# Shaping an antibody against a Peptococcus biotin-requiring enzyme

A lone lysine sits in a loop between two strands, flanked by acidic residues and a pair of valines. It marks the binding site on our target, a biotin-requiring enzyme from Peptococcus, or possibly one domain of it.

Target sequence: MTTLQMPQLSDDMTEALLCAWLVDEGAHFSAGEALYEVETDKVVAQIEADHAGTLLRQLAEAGEPVPCGADVAEVRYDDR

Starting antibody Fv: VH: EVQLQQSGPELVKPGASVKMSCKASGYTFKTLRIHWVKQKPGQGLEWIGFILIGNGVIKYNEKFKGKATLTSDKSSSTAYMELSSLTSKDSAVYYCARNKPLSLQLAYWGQGTTLTVSS VL: DVLMTQTPLSLPVSLGDQASISCRSSQSLVDINGHNRLEWYLQKPGQSPKLLIYKASNRASGVPDRFSGSGSGTDFTLKISRVEAEDLGVYYCFQGLYFPFTFGGGTKLEIK

Folding the sequences together gives this model.
């Protein structure tokens, strides 16, 4: 089980808005699949999975600002 | 089939306001991002802003703050744009567009709403 | 604002010619995932814009393989290997990474 954190999308930002979840709790995802969308006052991005796995929990809600480094998801990566 | 249906053409006098609509159909998703784009006759495209139907997140191009107001109705999957204090510079075709659920590209476009501001 | 500069403004061609359109951005369009957030759209006369290319080089569904996109960072190119009548119209590049999102000024592809 691995916990994913909100990345720093640009210099000087301290938080980002979690705009939308793209994968439901309990769903399987592939490597490179977009898990959620975030935005700041400057940029918008989708956050992609490093490896295939299963989304166990969404720790932040869509529409919620989340500080950089704060927990956003619990995942379980597939064995490789 | 995904469709965006925009409201009909508008002919209005300077100083008035107008509210146009963009209805999404053929697909439901928790959050639907609707962009608005301006095109003056014979000219290029200019991004106005977007609204997320579902959670109400709005982002404006600073150039259009005070001119455009974006709203939505979740139950009908409809986005609205109101343009205020109209002048001849606001005469244009206005498009709505949306992304695919798993991308940020403008994959689906409405047919456009023509606004003519004339005395 | 990110300035998107397209060249040429007008590109007269004969049917069957190869066409090449350039787009340059005032800053890098590489996002946090390493993708180039550059898109190409075609607006045929009397129609709404239509997505052709996303992430600089990926063709959208239904787009013929005679269309190809390339480039990275700030310098991008759209090529049409053999122009057909249905390809005529105005081509726009677009960045959807930095607010405000911006289009290039357009390139009109037209018959000589």
């Amino acid at each position: 089980m691995t916990t994913l954190q909100m990345p720093q999308l640009s210099d000087d930002m301290t938080e980002a808005l979690l705009c939308a979840w793209l994968v439901d709790e309990g769903a399987h995802f592939s490597a490179g699949e977009a898990l959620y969308e975030v935005e700041t006052d400057k940029v918008v991005a989708q956050i992609e999975a490093d490896h295939a796995g299963t989304l166990l929990r969404q720790l932040a809600e869509a529409g919620e600002p989340v500080p950089c480094g704060a927990d956003v998801a619990e995942v379980r990566y597939d064995d490789r | 089939e995904v469709q965006l249906q925009q409201s009909g053409p508008e002919l209005v006098k300077p100083g008035a306001s107008v509210k146009m609509s963009c209805k999404a159909s053929g697909y439901t998703f928790k959050t639907l991002r609707i962009h608005w784009v301006k095109q003056k006759p014979g000219q290029g495209l200019e991004w106005i802003g977007f609204i997320l139907i579902g959670n109400g997140v709005i982002k404006y191009n600073e150039k259009f703050k005070g001119k455009a107001t974006l709203t939505s109705d979740k139950s009908s999957s409809t986005a609205y744009m109101e343009l205020s204090s109209l002048t001849s510079k606001d005469s244009a075709v206005y498009y709505c567009a949306r992304n695919k659920p798993l991308s940020l590209q403008l994959a689906y476009w409405g047919q456009g709403t023509t606004l003519t501001v004339s005395s | 604002d990110v300035l998107m500069t397209q060249t040429p403004l007008s590109l007269p061609v004969s049917l069957g010619d190869q066409a090449s359109i350039s787009c340059r951005s005032s800053q890098s369009l590489v996002d946090i995932n390493g993708h180039n957030r550059l898109e190409w759209y075609l607006q045929k006369p009397g129609q709404s814009p239509k997505l052709l290319i996303y992430k600089a080089s990926n063709r959208a569904s239904g787009v013929p393989d005679r269309f190809s996109g390339s480039g990275s960072g700030t310098d991008f190119t759209l090529k049409i290997s053999r122009v057909e009548a249905e390809d005529l119209g105005v081509y726009y590049c677009f960045q959807g990474l930095y607010f405000p999102f911006t289009f290039g000024g357009g390139t009109k592809l037209e018959i000589k």

All structures, and all judgments of whether a mutation helps, harms or preserves binding, come from computation rather than experiment. Numbering is sequential along each chain. Each design is built on and compared with the incumbent, the best design so far.

## The lysine loop and the strands around it

Heavy-chain Ser103Asn + light-chain Phe99Tyr is predicted to be severely damaging. In the starting antibody, Ser103 grazes target Glu37 and Gln46, while Phe99 lies against target Glu39, Lys42, Val43 and Val44 and forms a backbone hydrogen bond with Lys42. An added hydroxyl might fit poorly there, but the variant has no reliable pose, so the cause stays open.

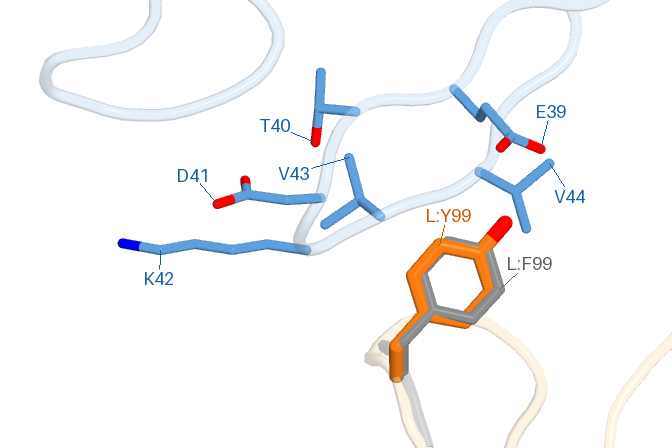
Light-chain Phe99Tyr, overlaid on the earlier pose near target Glu39 through Val44, with the old side chain gray, the new one orange and target residues blue. Here and below, any dashes link polar atoms that lie close in one sampled model; the discussion ignores those that don't recur across predictions.

Heavy-chain Val57Ile, in CDR-H2, is predicted to be advantageous and becomes the incumbent. Valine touches target Leu17; isoleucine, one carbon longer, also reaches Cys19. That extra nonpolar contact may explain the gain, which comes despite light-chain Ile32 leaving target Pro7 and light-chain Phe99 leaving target Glu39.

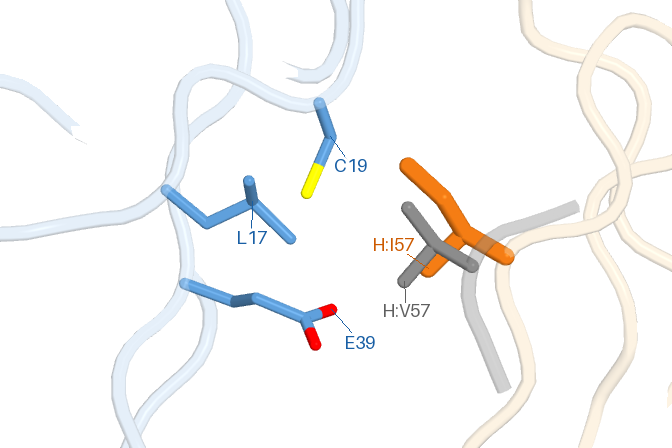
Heavy-chain Val57Ile beside target Leu17, Cys19 and Glu39.

For light-chain His35Lys + Arg37Leu, both in CDR-L1, the predicted effect is negative. Lysine turns histidine's hydrogen bond with target Glu48 into a salt bridge, but leucine cannot replace arginine's hydrogen bond to the target Val44 backbone. A new charge pair does not guarantee a better design, though either mutation could be responsible.

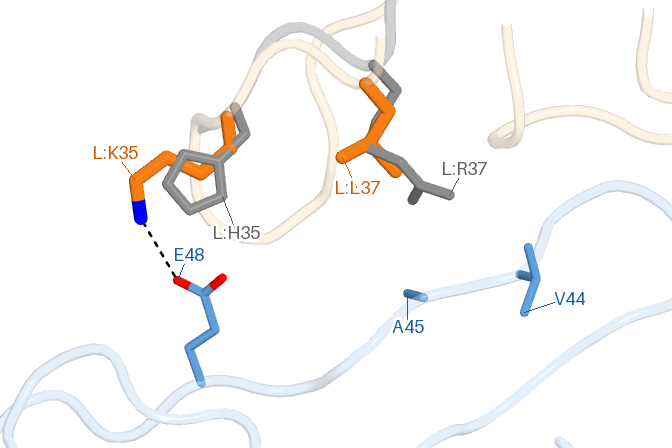
Light-chain His35Lys + Arg37Leu with target Val44, Ala45 and Glu48.

## The heavy-chain loops and the face around target Cys19

Heavy-chain Leu102Phe + Gln105Glu, in CDR-H3, has a positive predicted effect, and both are carried forward. Phenylalanine rests on target Leu22 as leucine did, while neither residue at 105 holds a steady contact. Light-chain Arg37 loses its bond to the target Val44 backbone. The ring may offer more surface, but the contacts do not clearly explain the gain.

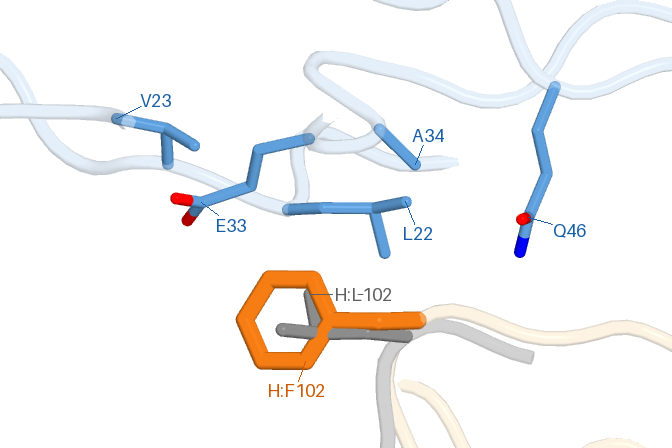
Heavy-chain Leu102Phe near target Leu22, Glu33 and Gln46.

Heavy-chain Asn55Glu + light-chain Phe101Met is predicted to be tolerated, leaving the incumbent in place. Asparagine's hydrogen bond to the target Cys19 backbone gives way to glutamate leaning on target Ala62, and methionine only brushes target Val44, where phenylalanine packed. Light-chain Arg37 regains its bond to Val44 while heavy-chain Ser103 loses one to target Gln46, so the changes may cancel.

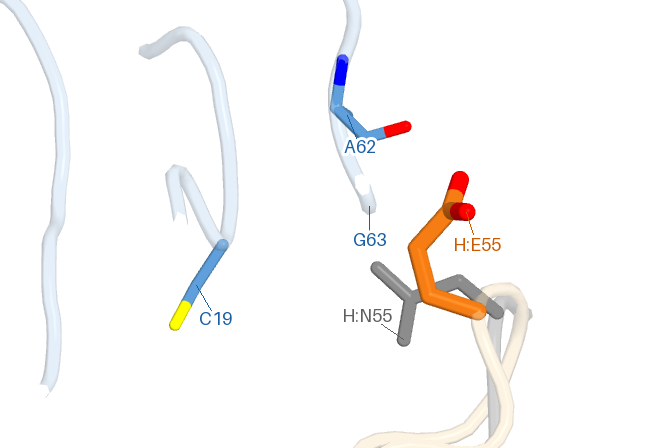
Heavy-chain Asn55Glu with target Cys19, Ala62 and Gly63.

Heavy-chain Phe50Gly + Leu52Ile is predicted to be advantageous and gives a new incumbent. Glycine removes a ring that only skimmed target Glu39, and isoleucine keeps leucine's contact with target Cys19. Heavy-chain Thr31 now meets target Ala20, and light-chain Phe99 returns to Glu39. Removing bulk may let the interface settle, although the two mutations cannot be credited separately.

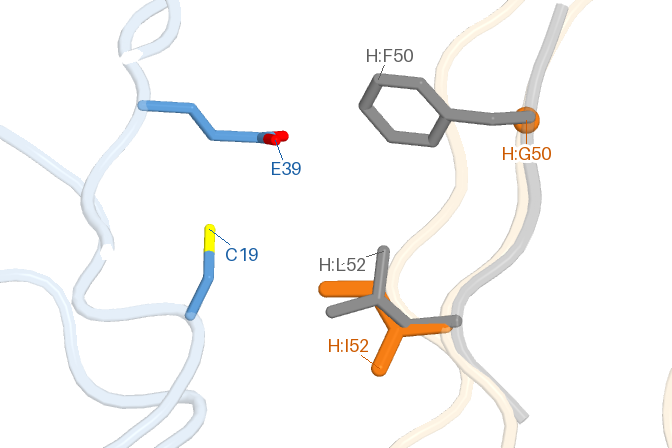
Heavy-chain Phe50Gly + Leu52Ile beside target Cys19 and Glu39.

## The strand from target Val43 to Gln46

The predicted effect of heavy-chain Leu106Ile + light-chain Leu97His is positive, and both join the incumbent. Position 106 makes no steady target contact either way. In CDR-L3, histidine keeps leucine's backbone pairing with target Val44, adds a hydrogen bond to that backbone and packs against target Val43. A ring that both packs and bonds plausibly suits a strand with exposed backbone. Heavy-chain Phe102 also gains a backbone bond to target Gln46, and heavy-chain Leu104 gains contact with Val44, while heavy-chain Phe29 leaves target Leu22.

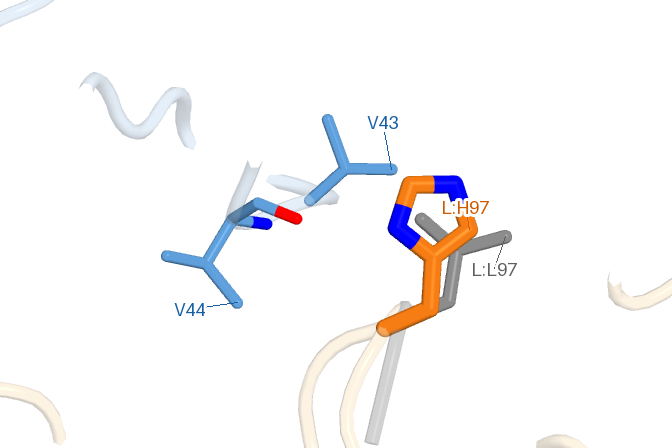
Light-chain Leu97His with target Val43 and Val44.

Light-chain Arg37Pro + Gly96Thr is predicted to be damaging. Proline gives up arginine's faint contact with target Val44, which threonine, like glycine, scarcely reaches. Light-chain Asn33 loses its hydrogen bond to the target Glu48 backbone. Both mutations restrict backbone freedom, so the cost may lie in loop shape.

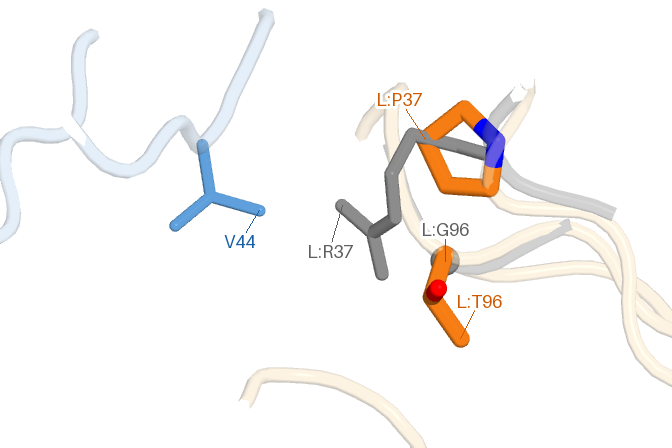
Light-chain Arg37Pro + Gly96Thr near target Val44.

Heavy-chain Leu104Ser + light-chain His97Leu also has a negative predicted effect. Leu104 spans target Glu37, Val44, Ala45 and Gln46, whereas serine offers only a backbone hydrogen bond to Gln46. Reverting 97 sacrifices the Val43 packing and the extra Val44 bond. Polar contacts shift elsewhere, including a new salt bridge from light-chain Lys55 to target Glu48, but apparently cannot compensate.

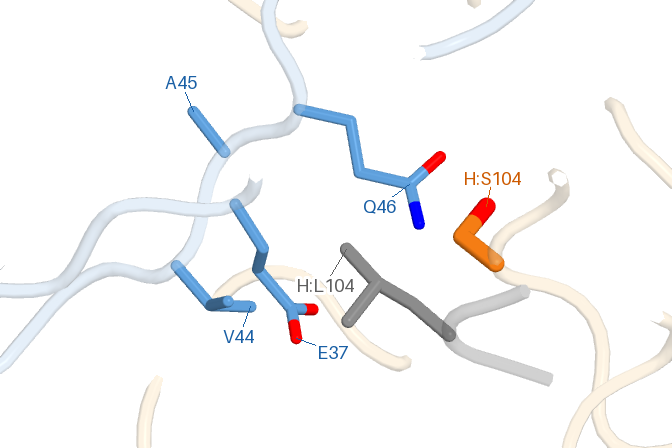
Heavy-chain Leu104Ser with target Glu37, Val44, Ala45 and Gln46.

## The rim at target Ala20, Leu22 and Leu9

Heavy-chain Thr31Pro + Phe102Asn is predicted to be neutral and is not adopted. Proline keeps threonine's contact with target Ala20 and adds Glu37. Asparagine gives up target Leu22 but retains the backbone bond to target Gln46. Either the ring at 102 matters little, or proline offsets its loss.

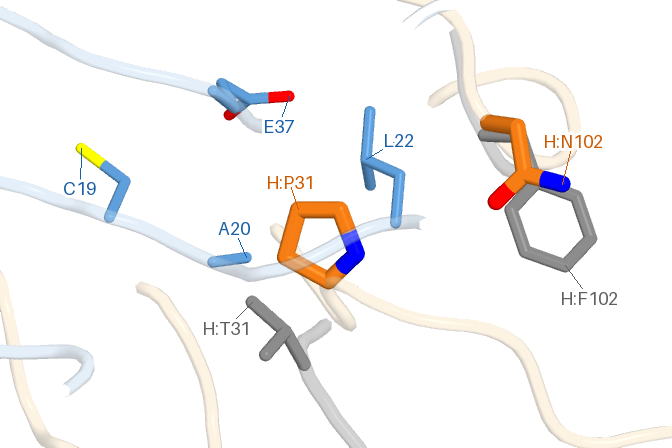
Heavy-chain Thr31Pro + Phe102Asn near target Ala20, Leu22 and Glu37.

Heavy-chain Ile57Ala + light-chain Ile32Val is predicted to be tolerated, and the incumbent stays. Alanine loses target Cys19 and only grazes Leu17 and Glu39, while valine still covers target Leu9. Light-chain Arg37 recovers its bond to the target Val44 backbone. Despite the earlier gain from Ile57, its packing seems dispensable in this setting.

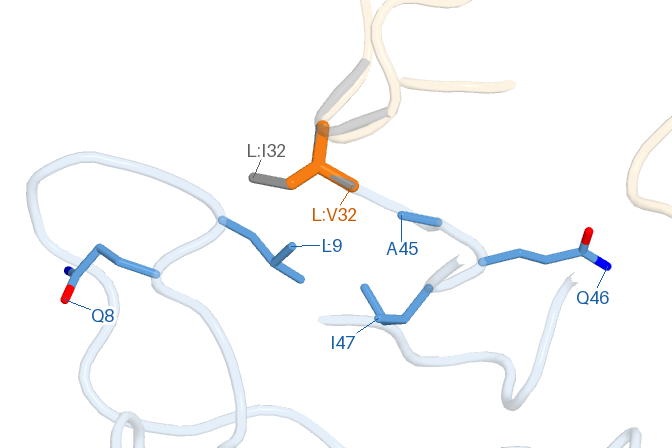
Light-chain Ile32Val beside target Gln8, Leu9 and Ile47.

## Around target Gln46 and the glutamates

Heavy-chain Leu104Gly, made alone, is predicted to be damaging. Leucine's packing across target Glu37, Val44, Ala45 and Gln46 shrinks to a slight touch on Gln46, and heavy-chain Phe102 loses its backbone bond there. The salt bridge from light-chain Lys55 to target Glu48 appears again without rescuing the design. Leucine probably both fills this space and steadies CDR-H3.

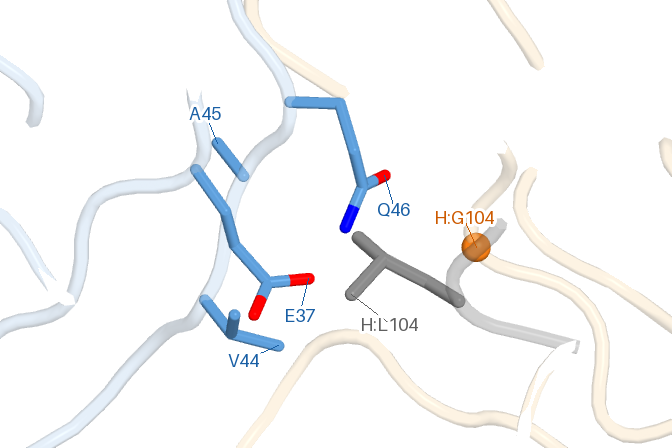
Heavy-chain Leu104Gly with target Glu37, Val44, Ala45 and Gln46.

With heavy-chain Ser103Lys + light-chain Asn33Asp, the predicted effect is negative. Lysine merely brushes target Gln46, forming no salt bridge with target Glu37, which serine grazed. Asn33 hydrogen-bonds to the backbone of target Gln46 and Glu48; aspartate loses both bonds and sets a negative charge against Glu48. Repulsion is a likely contributor, and heavy-chain Leu104 also slips off target Val44.

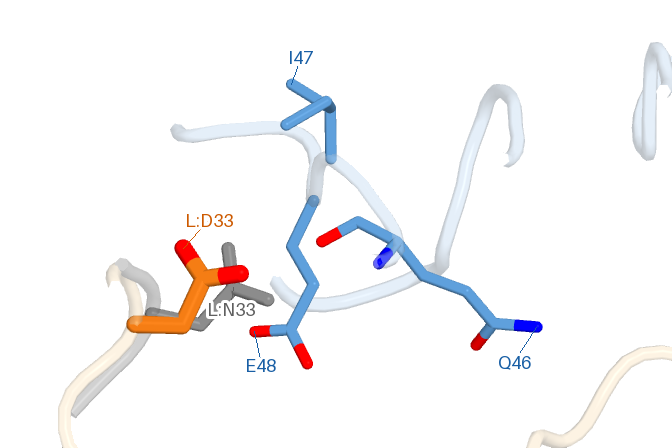
Light-chain Asn33Asp beside target Gln46, Ile47 and Glu48.

Heavy-chain Leu104Tyr + light-chain His97Ser is predicted to be strongly damaging. Of leucine's partners, tyrosine keeps only target Gln46, and serine retains just the backbone pairing with target Val44. Heavy-chain Phe102 again loses its bond to Gln46, even as light-chain Lys55 reaches target Glu48. With smaller and larger replacements both losing contacts, position 104 seems to depend on shape, though Ser97 may share the cost.

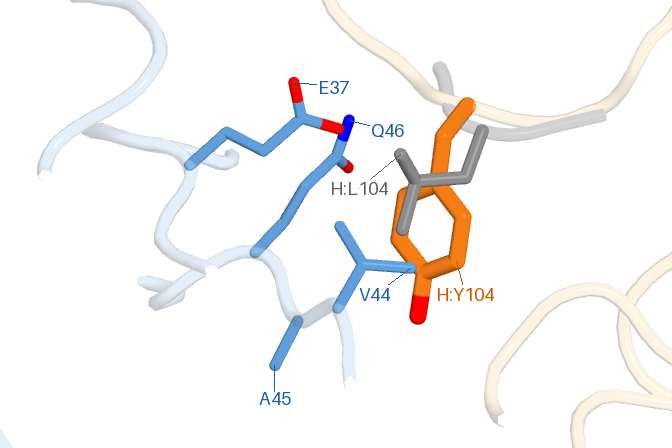
Heavy-chain Leu104Tyr with target Glu37, Val44, Ala45 and Gln46.

Heavy-chain Ile57Ser + Phe102Arg leaves predicted binding about unchanged and is not kept. Serine trades packing on target Leu17 and Cys19 for a hydrogen bond to Glu39. Arginine bonds to the target Leu22 backbone instead of packing there, and preserves the Gln46 bond. Heavy-chain Phe29 gains Leu22, and heavy-chain Lys59 replaces light-chain Phe99 against Glu39. Polar contacts can apparently stand in for nonpolar ones at these positions.

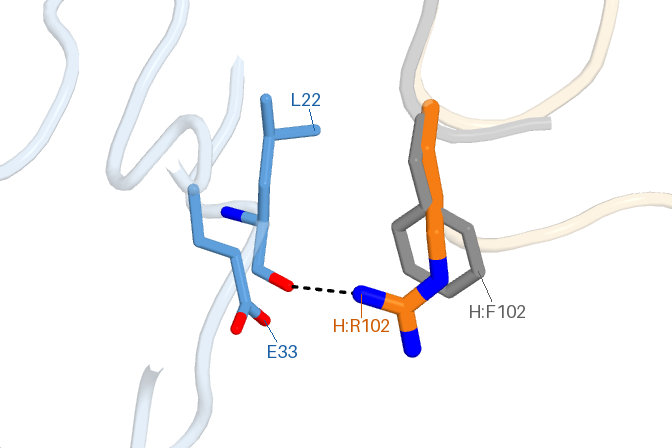
Heavy-chain Phe102Arg near target Leu22 and Glu33.

Heavy-chain Arg33Lys + light-chain Tyr98Pro has a negative predicted effect. Arginine's broad charged group bridges target Glu37 and Glu39, while lysine pairs only with Glu37. Proline loses most of tyrosine's contact with target Val43, and light-chain His97 loses both bonds to target Val44, suggesting a distorted CDR-L3. Light-chain Asn33 also drops its bond to the target Glu48 backbone. Either mutation could contribute.

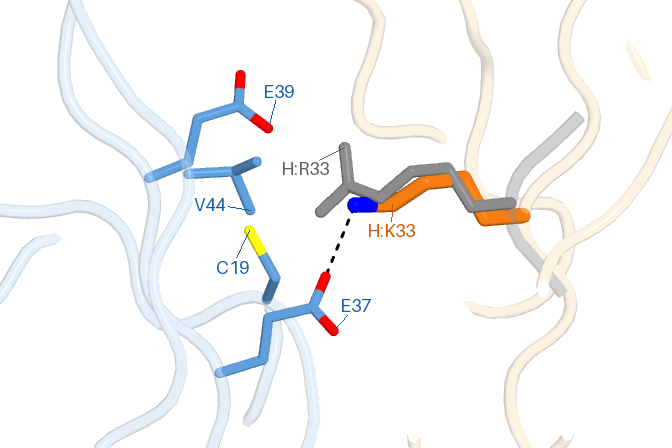
Heavy-chain Arg33Lys with target Glu37, Glu39, Cys19 and Val44.

## The whole interface

The best design overall carries heavy-chain Phe50Gly + Leu52Ile + Val57Ile + Leu102Phe + Gln105Glu + Leu106Ile and light-chain Leu97His. It is predicted to bind far better than the starting antibody, with a confidently modelled interface.

Final sequence: VH: EVQLQQSGPELVKPGASVKMSCKASGYTFKTLRIHWVKQKPGQGLEWIGGIIIGNGIIKYNEKFKGKATLTSDKSSSTAYMELSSLTSKDSAVYYCARNKPFSLEIAYWGQGTTLTVSS VL: DVLMTQTPLSLPVSLGDQASISCRSSQSLVDINGHNRLEWYLQKPGQSPKLLIYKASNRASGVPDRFSGSGSGTDFTLKISRVEAEDLGVYYCFQGHYFPFTFGGGTKLEIK

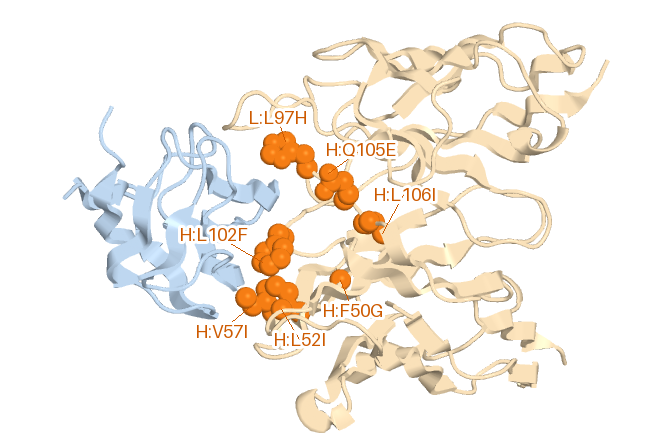
The final complex, with the target pale blue, the antibody pale orange and side chains that differ from the start shown as orange spheres.

The predictions favor a close grip on the target from Lys42 to Gln46. Heavy-chain 104 suits leucine, the clearest requirement. Light-chain His97 and Phe99 pair with the target backbone, and with light-chain Tyr98 they set rings against the valines.

The target's glutamates appear to want positive charges or hydrogen-bond donors: heavy-chain Arg33 across Glu37 and Glu39, heavy-chain Lys59 at Glu39, and light-chain Asn33 and His35 at Glu48. Heavy-chain Ile52 and Ile57 give nonpolar cover to target Cys19, with glycine at heavy-chain 50, though heavy-chain 57 and 102 also accept polar residues in combination.

The predictions argue against tiny or bulky residues at heavy-chain 104. More tentatively, since these were only tried in pairs, they discourage an acid beside target Glu48, proline at light-chain 37 or 98, tyrosine at light-chain 99, and larger side chains at heavy-chain 103.